Engineer: A tyrosine on a loop, beside helices rich in leucine, is the most distinctive residue of this site on large ribosomal subunit protein uL10 from Mesomycoplasma hyopneumoniae.

The target sequence is MNVSFSIAPYFFKERRAKLNSFRKRKVEIVAEIDSLLKNSSSLAIVEYRGLTVNELEQLRKEFKSAGVLSKVYKNRLFKIAAENNGYLDLQTDLVGPNLFAFGTTDAIAPAKIIAKNAKEQPLLILKGGIYDNQVVSAAENALISALPSYTEALTMLASGLQSPLKQLAFGLKLLIDEQKITA

The starting design, a 73-residue minibinder, is MSVEEILKMAREEVELSDPNNEVVQIVALLIETIESAEEKGISDVVIRLIADLLNIVLTYQIEQRLKEEEENN

Structure prediction before any mutation:
Amino acid sequence: MNVSFSIAPYFFKERRAKLNSFRKRKVEIVAEIDSLLKNSSSLAIVEYRGLTVNELEQLRKEFKSAGVLSKVYKNRLFKIAAENNGYLDLQTDLVGPNLFAFGTTDAIAPAKIIAKNAKEQPLLILKGGIYDNQVVSAAENALISALPSYTEALTMLASGLQSPLKQLAFGLKLLIDEQKITA
Amino acid sequence: MSVEEILKMAREEVELSDPNNEVVQIVALLIETIESAEEKGISDVVIRLIADLLNIVLTYQIEQRLKEEEENN
Repeated sequence: MNVSFSIAPYFFKERRAKLNSFRKRKVEIVAEIDSLLKNSSSLAIVEYRGLTVNELEQLRKEFKSAGVLSKVYKNRLFKIAAENNGYLDLQTDLVGPNLFAFGTTDAIAPAKIIAKNAKEQPLLILKGGIYDNQVVSAAENALISALPSYTEALTMLASGLQSPLKQLAFGLKLLIDEQKITA
Repeated sequence: MSVEEILKMAREEVELSDPNNEVVQIVALLIETIESAEEKGISDVVIRLIADLLNIVLTYQIEQRLKEEEENN
């Protein structure tokens, strides 16, 4: 017998179906994040509080042109996927409005792009992330962002102008020597 | 190739090379940077990344030195 014609059972069935739809959507988002974590070589987390929609869109376009997938996720859902993958130390970065940038072909591109944009937009805060299946701190991501990419290093060498590469190497040594890296 | 193997090869290349060569100076600077990072307890991920950069520069330097030694014909 179909009892959905009664007012009381019909009302409860509609509410239960809506709650199940929300649970399904959350499971789908967690599964999406899980897939990205498993298929990416790196992750960089950036806080974007205070950016305009246009500023955030421009950042996301720069990521896209570098082959970096970026997406906004709720921190609670990201935390579930991160824990399922054993990235427990990532929890301290999962506060505030975050954009999650995943690197595949160039593992340093996410952190490097964020750091470049943060020079002109101080509201962008580069946080920690993941590199090669290990959790990295915000300070370690800052060091990663300071490294030249493989292509950049080869271009500097092949062009015969080694001074920019020497300046990068010296800058990296200065960061490490001054112990600017804290947990 | 391990960070220690890269460092060993890089130190040997510096010994074989003209200390006024600018690429050789970059190799030497990256050796010092890795050594400082190890002393200060910088994470293995960052040390590995610096070592990978060193390996790129080192490979270029070795190829250039071998080309110069070959190019007299």

Analyst: Every structure and outcome here is a computed prediction, with no assay behind it. Each step is compared with the template, the best design so far.

Engineer: Binder Thr33, in helix 2, rests against target Leu172 and Lys173. Is p.Thr33Leu predicted to improve or worsen binding?

Analyst: To worsen it greatly. The variant has no reliable pose, so its contacts are unknown. Leucine is longer and lacks the hydroxyl, and it may not fit where the helices meet. Thr33 stays.

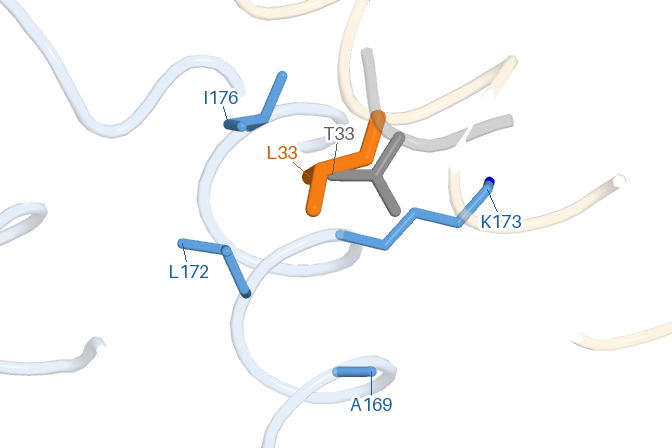
The p.Thr33Leu variant is laid onto the earlier pose near target Leu172, Lys173 and Ile176, with the old side chain gray, the new one orange and target residues blue. In every panel, a dashed line is a polar contact in that particular model; the description keeps to bonds found in a majority of the models.

Engineer: Binder Ile50, in helix 3, only grazes target Leu147 and Ile176. Does p.Ile50Ala lose or gain predicted affinity?

Analyst: It loses a great deal, and again no dependable pose emerges. Such light contacts hardly explain that. Isoleucine may support the binder's own helix packing, where alanine would leave a cavity. Ile50 stays.

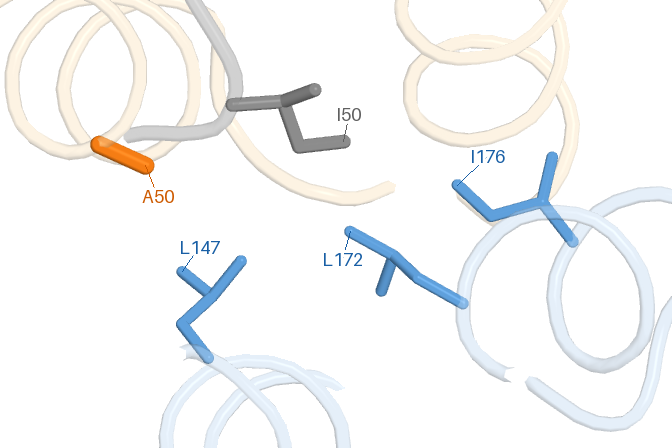
The p.Ile50Ala variant is laid onto the earlier pose near target Leu147, Leu172 and Ile176.

Engineer: Binder Ile56, also in helix 3, lies against target Tyr150 and Leu154. Is p.Ile56Asp expected to be deleterious to binding?

Analyst: Yes, severely, and the variant cannot be placed with confidence. A carboxylate on this hydrophobic patch would probably shed water without finding a compensating partner. Ile56 stays.

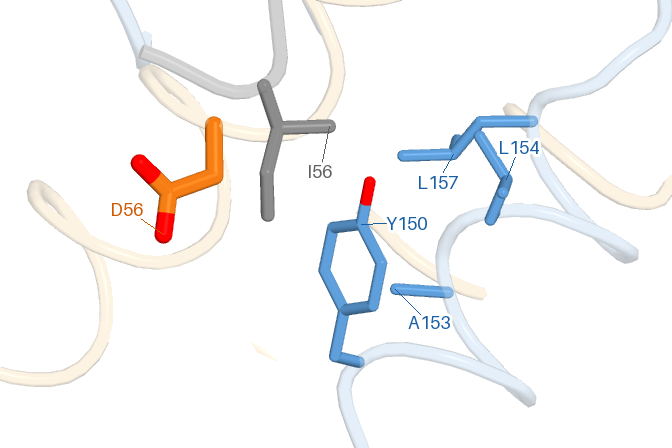
The p.Ile56Asp replacement is shown with target Tyr150, Ala153, Leu154 and Leu157.

Engineer: Binder Met9, in helix 1, has no lasting contact with the target. Good or bad for predicted binding: p.Met9Glu?

Analyst: Neither. Glutamate makes no steady contact either, which probably explains the tolerance. Elsewhere, binder Tyr60 picks up target Ala158 and binder Ile42 leaves target Ile181. The template is unchanged.

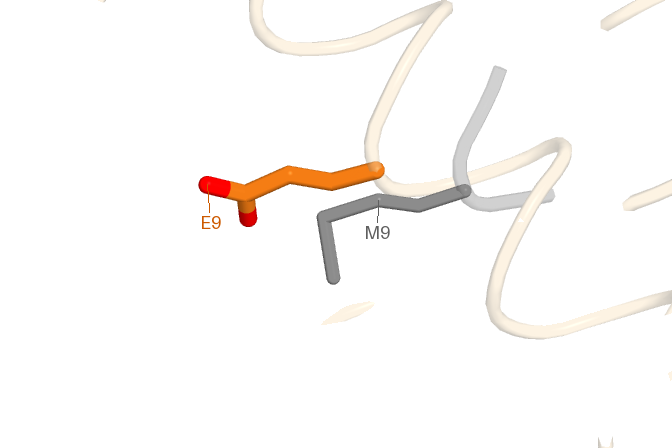
The p.Met9Glu replacement is shown, with no target residue near enough to draw.

Engineer: Binder Arg48, in helix 3, also lacks a steady target partner. True or false: p.Arg48Lys changes predicted binding very little.

Analyst: False; it improves, and Lys48 enters the template. Lysine keeps the positive charge but makes no consistent contact here, while binder Lys40 and Ile42 lose their packing on target Ile176 and Ile181, respectively. The contacts don't account for the gain.

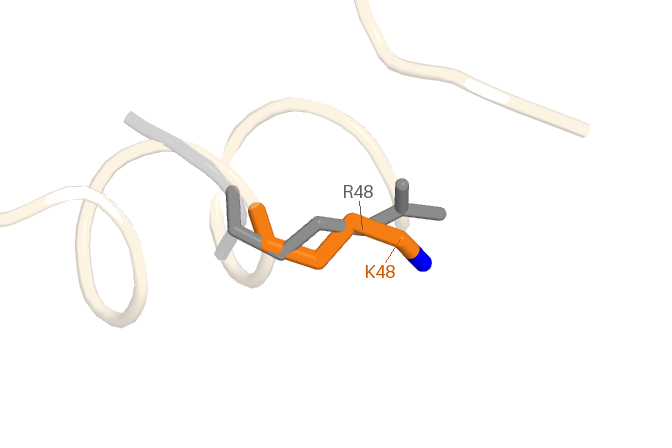
The p.Arg48Lys replacement is shown, with no target residue within drawing range.

Engineer: Binder Glu32, in helix 2, leans on target Lys173. Does p.Glu32Lys improve or worsen modelled binding?

Analyst: Neither; it looks neutral. Lys32 leans on the same target lysine. Since reversing the charge matters so little, the contact probably depends on the side chain's hydrocarbon stem more than its tip. Glu32 stays.

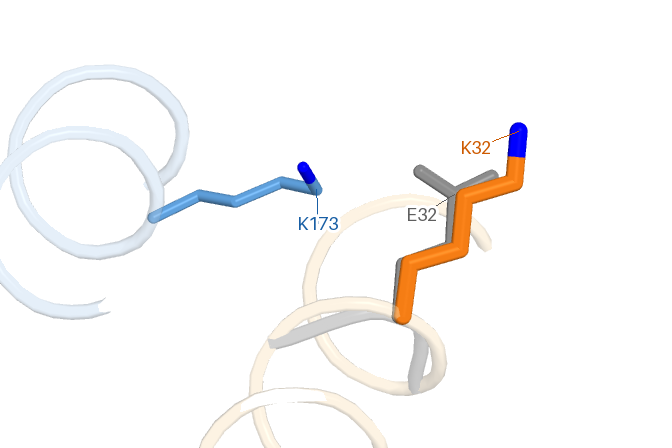
The p.Glu32Lys replacement is shown beside target Lys173.

Engineer: Binder Gln64, late in helix 3, has no regular target contact. Does p.Gln64Glu lose or gain predicted affinity?

Analyst: Neither gain nor loss. Glutamate also stays clear of the target, so its charge presumably faces water. Binder Ile56 slips off target Leu154 at no evident cost. The template keeps Gln64.

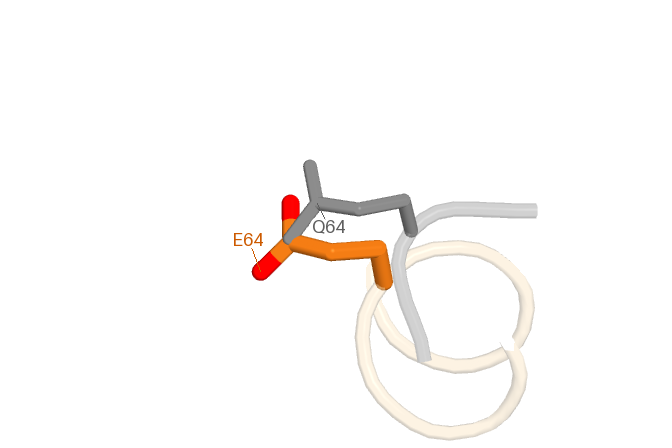
The p.Gln64Glu replacement is shown, with no target residue close enough to include.

Engineer: Binder Val46, early in helix 3, sits against target Glu140, Leu143 and Ile144. Is p.Val46Ala deleterious to predicted binding?

Analyst: Yes. Alanine only brushes target Glu140, Leu143 and Ile181. Binder Ile42 loses target Leu143, and a backbone hydrogen bond between binder Ser43 and target Glu140 disappears. Binder Thr33 and Lys40 gain target Ile176, but a methyl group seems too small to keep this end seated. Val46 stays.

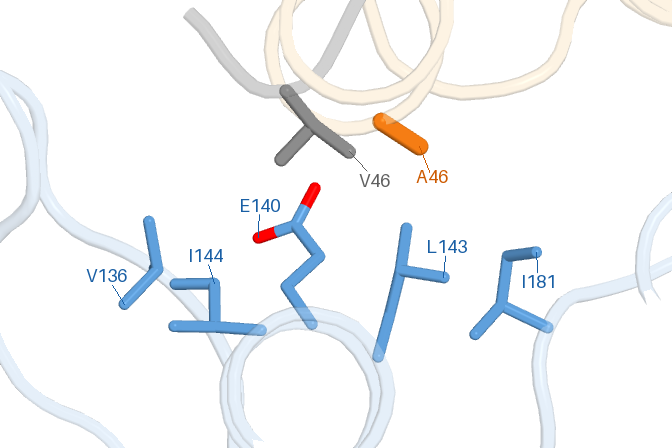
The p.Val46Ala replacement is shown among target Val136, Glu140, Leu143, Ile144 and Ile181.

Engineer: Binder Val23, in helix 2, touches target Gln162. Good or bad for modelled binding: p.Val23Ile?

Analyst: Neither good nor bad. Isoleucine touches the same glutamine, and its extra carbon apparently finds nothing useful to cover. Val23 stays.

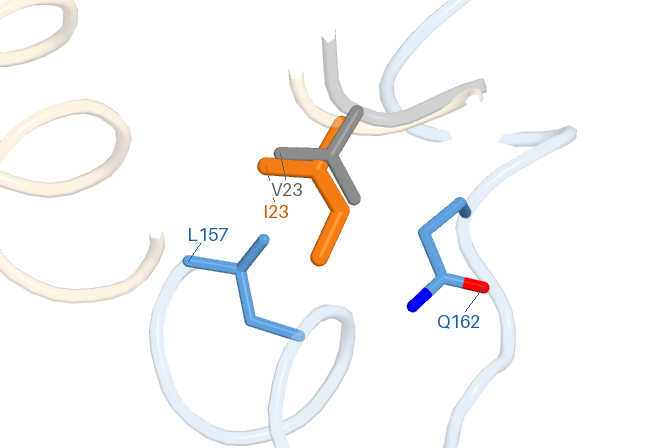
The p.Val23Ile replacement is shown with target Leu157 and Gln162.

Engineer: Binder Val57, in helix 3, meets target Leu157. True or false: p.Val57Gly changes predicted binding very little.

Analyst: False; it deteriorates. Glycine scarcely reaches that leucine, although binder Ile56 gains target Ala153. Removing the side chain likely gives up hydrophobic packing, and glycine also tends to loosen helices. The variant is dropped.

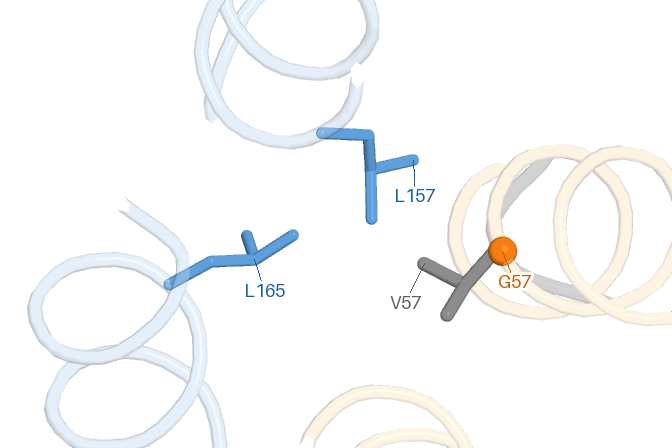
The p.Val57Gly replacement is shown with target Leu157 and Leu165.

Engineer: With binder Val57 still against target Leu157, does p.Val57Phe improve or worsen predicted binding?

Analyst: It improves it, and Phe57 joins Lys48 in the template. The ring keeps target Leu157 and reaches Leu165, plausibly filling hydrophobic space that valine and glycine leave open. The rest adjusts too: binder Thr33, Lys40 and Ile42 settle on target Ile176. Binder Ile26 leaves target Gln162, binder Ile42 leaves target Leu143, and binder Ser43 loses its backbone hydrogen bond with target Glu140.

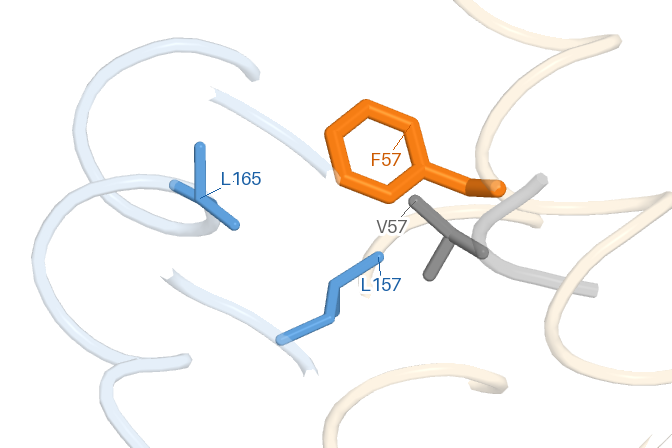
The p.Val57Phe replacement is shown with target Leu157 and Leu165.

Engineer: Binder Leu49, in helix 3, rests on the target's loop tyrosine, Tyr131, and on its Ile144. Does p.Leu49Ile lose or gain predicted affinity?

Analyst: It gains affinity in the prediction, so Ile49 is carried forward. Its partners are the same, leaving the gain unexplained by contacts alone. Isoleucine branches nearer the backbone and may fit this hydrophobic spot more snugly.

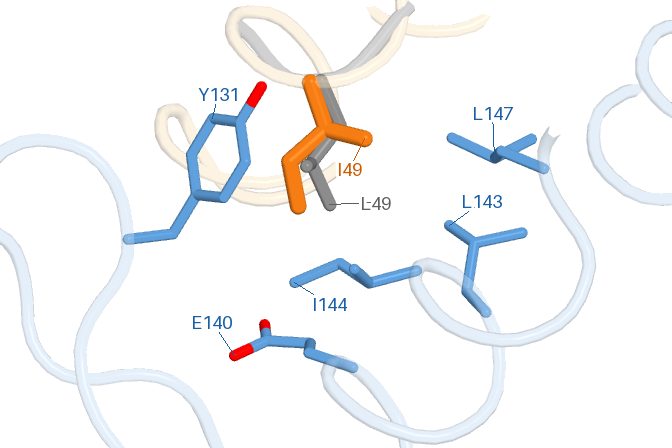
The p.Leu49Ile replacement is shown among target Tyr131, Glu140, Leu143, Ile144 and Leu147.

Engineer: In this template, binder Ile50 presses against target Ile176. Is p.Ile50Leu expected to be deleterious to binding?

Analyst: Yes, though leucine still contacts that residue. Alanine loses bulk here and leucine rearranges it, and both fare worse, which suggests that isoleucine's particular shape matters. Ile50 stays.

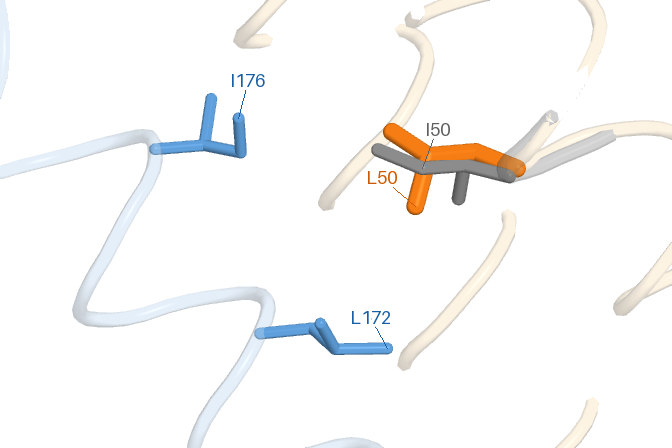
The p.Ile50Leu replacement is shown with target Leu172 and Ile176.

Engineer: Binder Phe57 spans target Leu157 and Leu165. Good or bad for predicted binding: p.Phe57Val?

Analyst: Very bad. Valine only skims those leucines, and new packing of binder Val23 on target Leu157 and binder Ile26 on target Gln162 doesn't compensate. This supports the idea that the ring fills space a smaller side chain cannot. Phe57 stays.

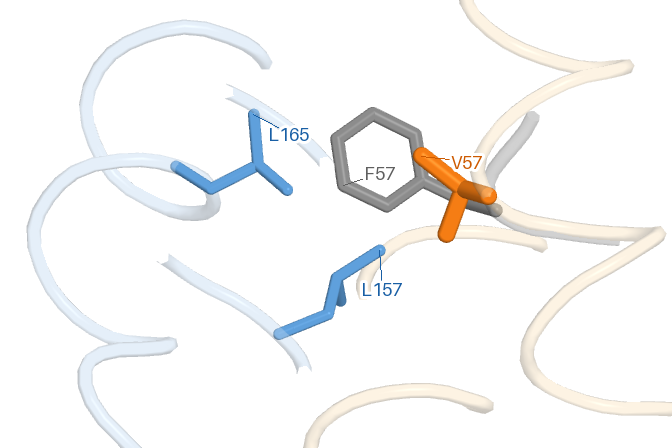
The p.Phe57Val replacement is shown with target Leu157 and Leu165.

Engineer: Binder Val46 now rests on target Glu140. True or false: p.Val46Ile changes modelled binding very little.

Analyst: False; it deteriorates. Isoleucine keeps target Glu140 and adds Ile181, so an added contact is no guarantee of improvement. With alanine also worse, the space seems sized for valine, which stays.

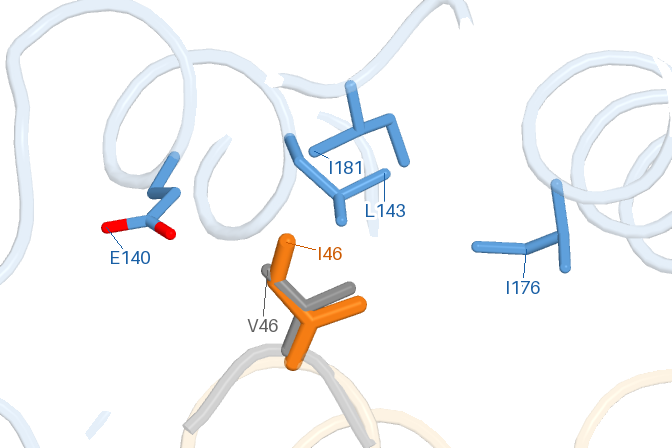
The p.Val46Ile replacement is shown among target Glu140, Leu143, Ile176 and Ile181.

Engineer: Binder Ser36, in helix 2, hydrogen-bonds to target Asp177. Does p.Ser36Glu improve or worsen predicted binding?

Analyst: It worsens it. Glutamate forms a salt bridge with target Lys173 and lies against Ile176 and Asp177, but that brings its negative charge close to the aspartate's. Binder Lys40 trades packing on target Ile176 for a hydrogen bond to its backbone, while binder Gln25 and Glu32 lose packing on target Lys166 and Lys173, respectively. Repulsion and the lost serine hydrogen bond probably outweigh the salt bridge. Ser36 stays.

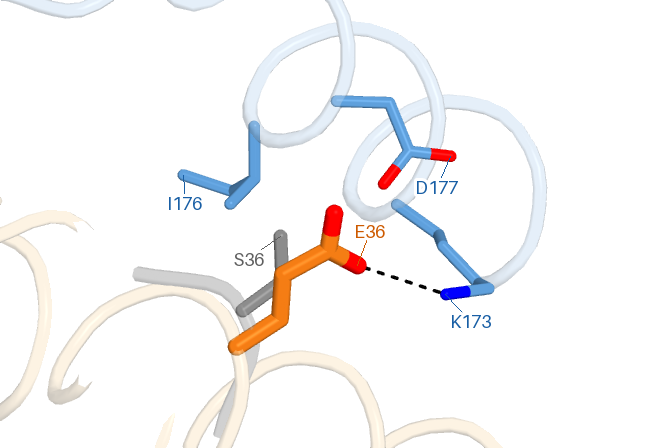
The p.Ser36Glu replacement is shown with target Lys173, Ile176 and Asp177.

Engineer: Which design comes out best overall?

Analyst: The one carrying p.Arg48Lys, p.Leu49Ile and p.Val57Phe. It is predicted to bind far better than the start, with a confidently modelled interface.

Its sequence is MSVEEILKMAREEVELSDPNNEVVQIVALLIETIESAEEKGISDVVIKIIADLLNIFLTYQIEQRLKEEEENN

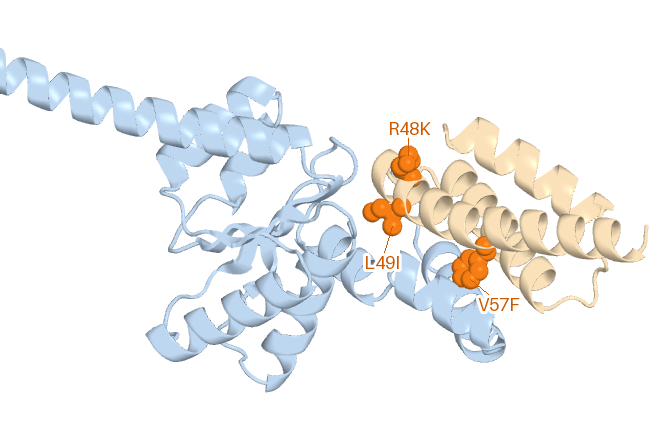
The whole final complex is shown with the target pale blue, the binder pale orange and the side chains that differ from the start as orange spheres.

Engineer: What does this target want from a binder?

Analyst: The predictions favor closely fitted hydrophobic side chains along binder helix 3. The large Phe57 covers target Leu157 and Leu165, Ile56 rests on target Tyr150, and Ile49 meets target Tyr131 and Ile144. Binder Val46 by target Glu140 and Ile50 by target Ile176 each beat the alternatives tried. On helix 2, the predictions favor compact Thr33 against target Lys173 and Ile176, and Ser36 as a small hydrogen-bond partner for target Asp177.

Binder Lys48 is also favored. It forms a salt bridge with target Asp132 in the final model, though that bridge is not seen when the lysine first appears. Binder Ile26, Leu29, Leu53 and Tyr60 add packing but go untested, while positions 9, 23, 32 and 64 tolerate the replacements tried.

On the binder, the predictions argue against acidic side chains at 36 or 56, leucine at 33 or 50, shrinking 46, 50 or 57, and enlarging 46.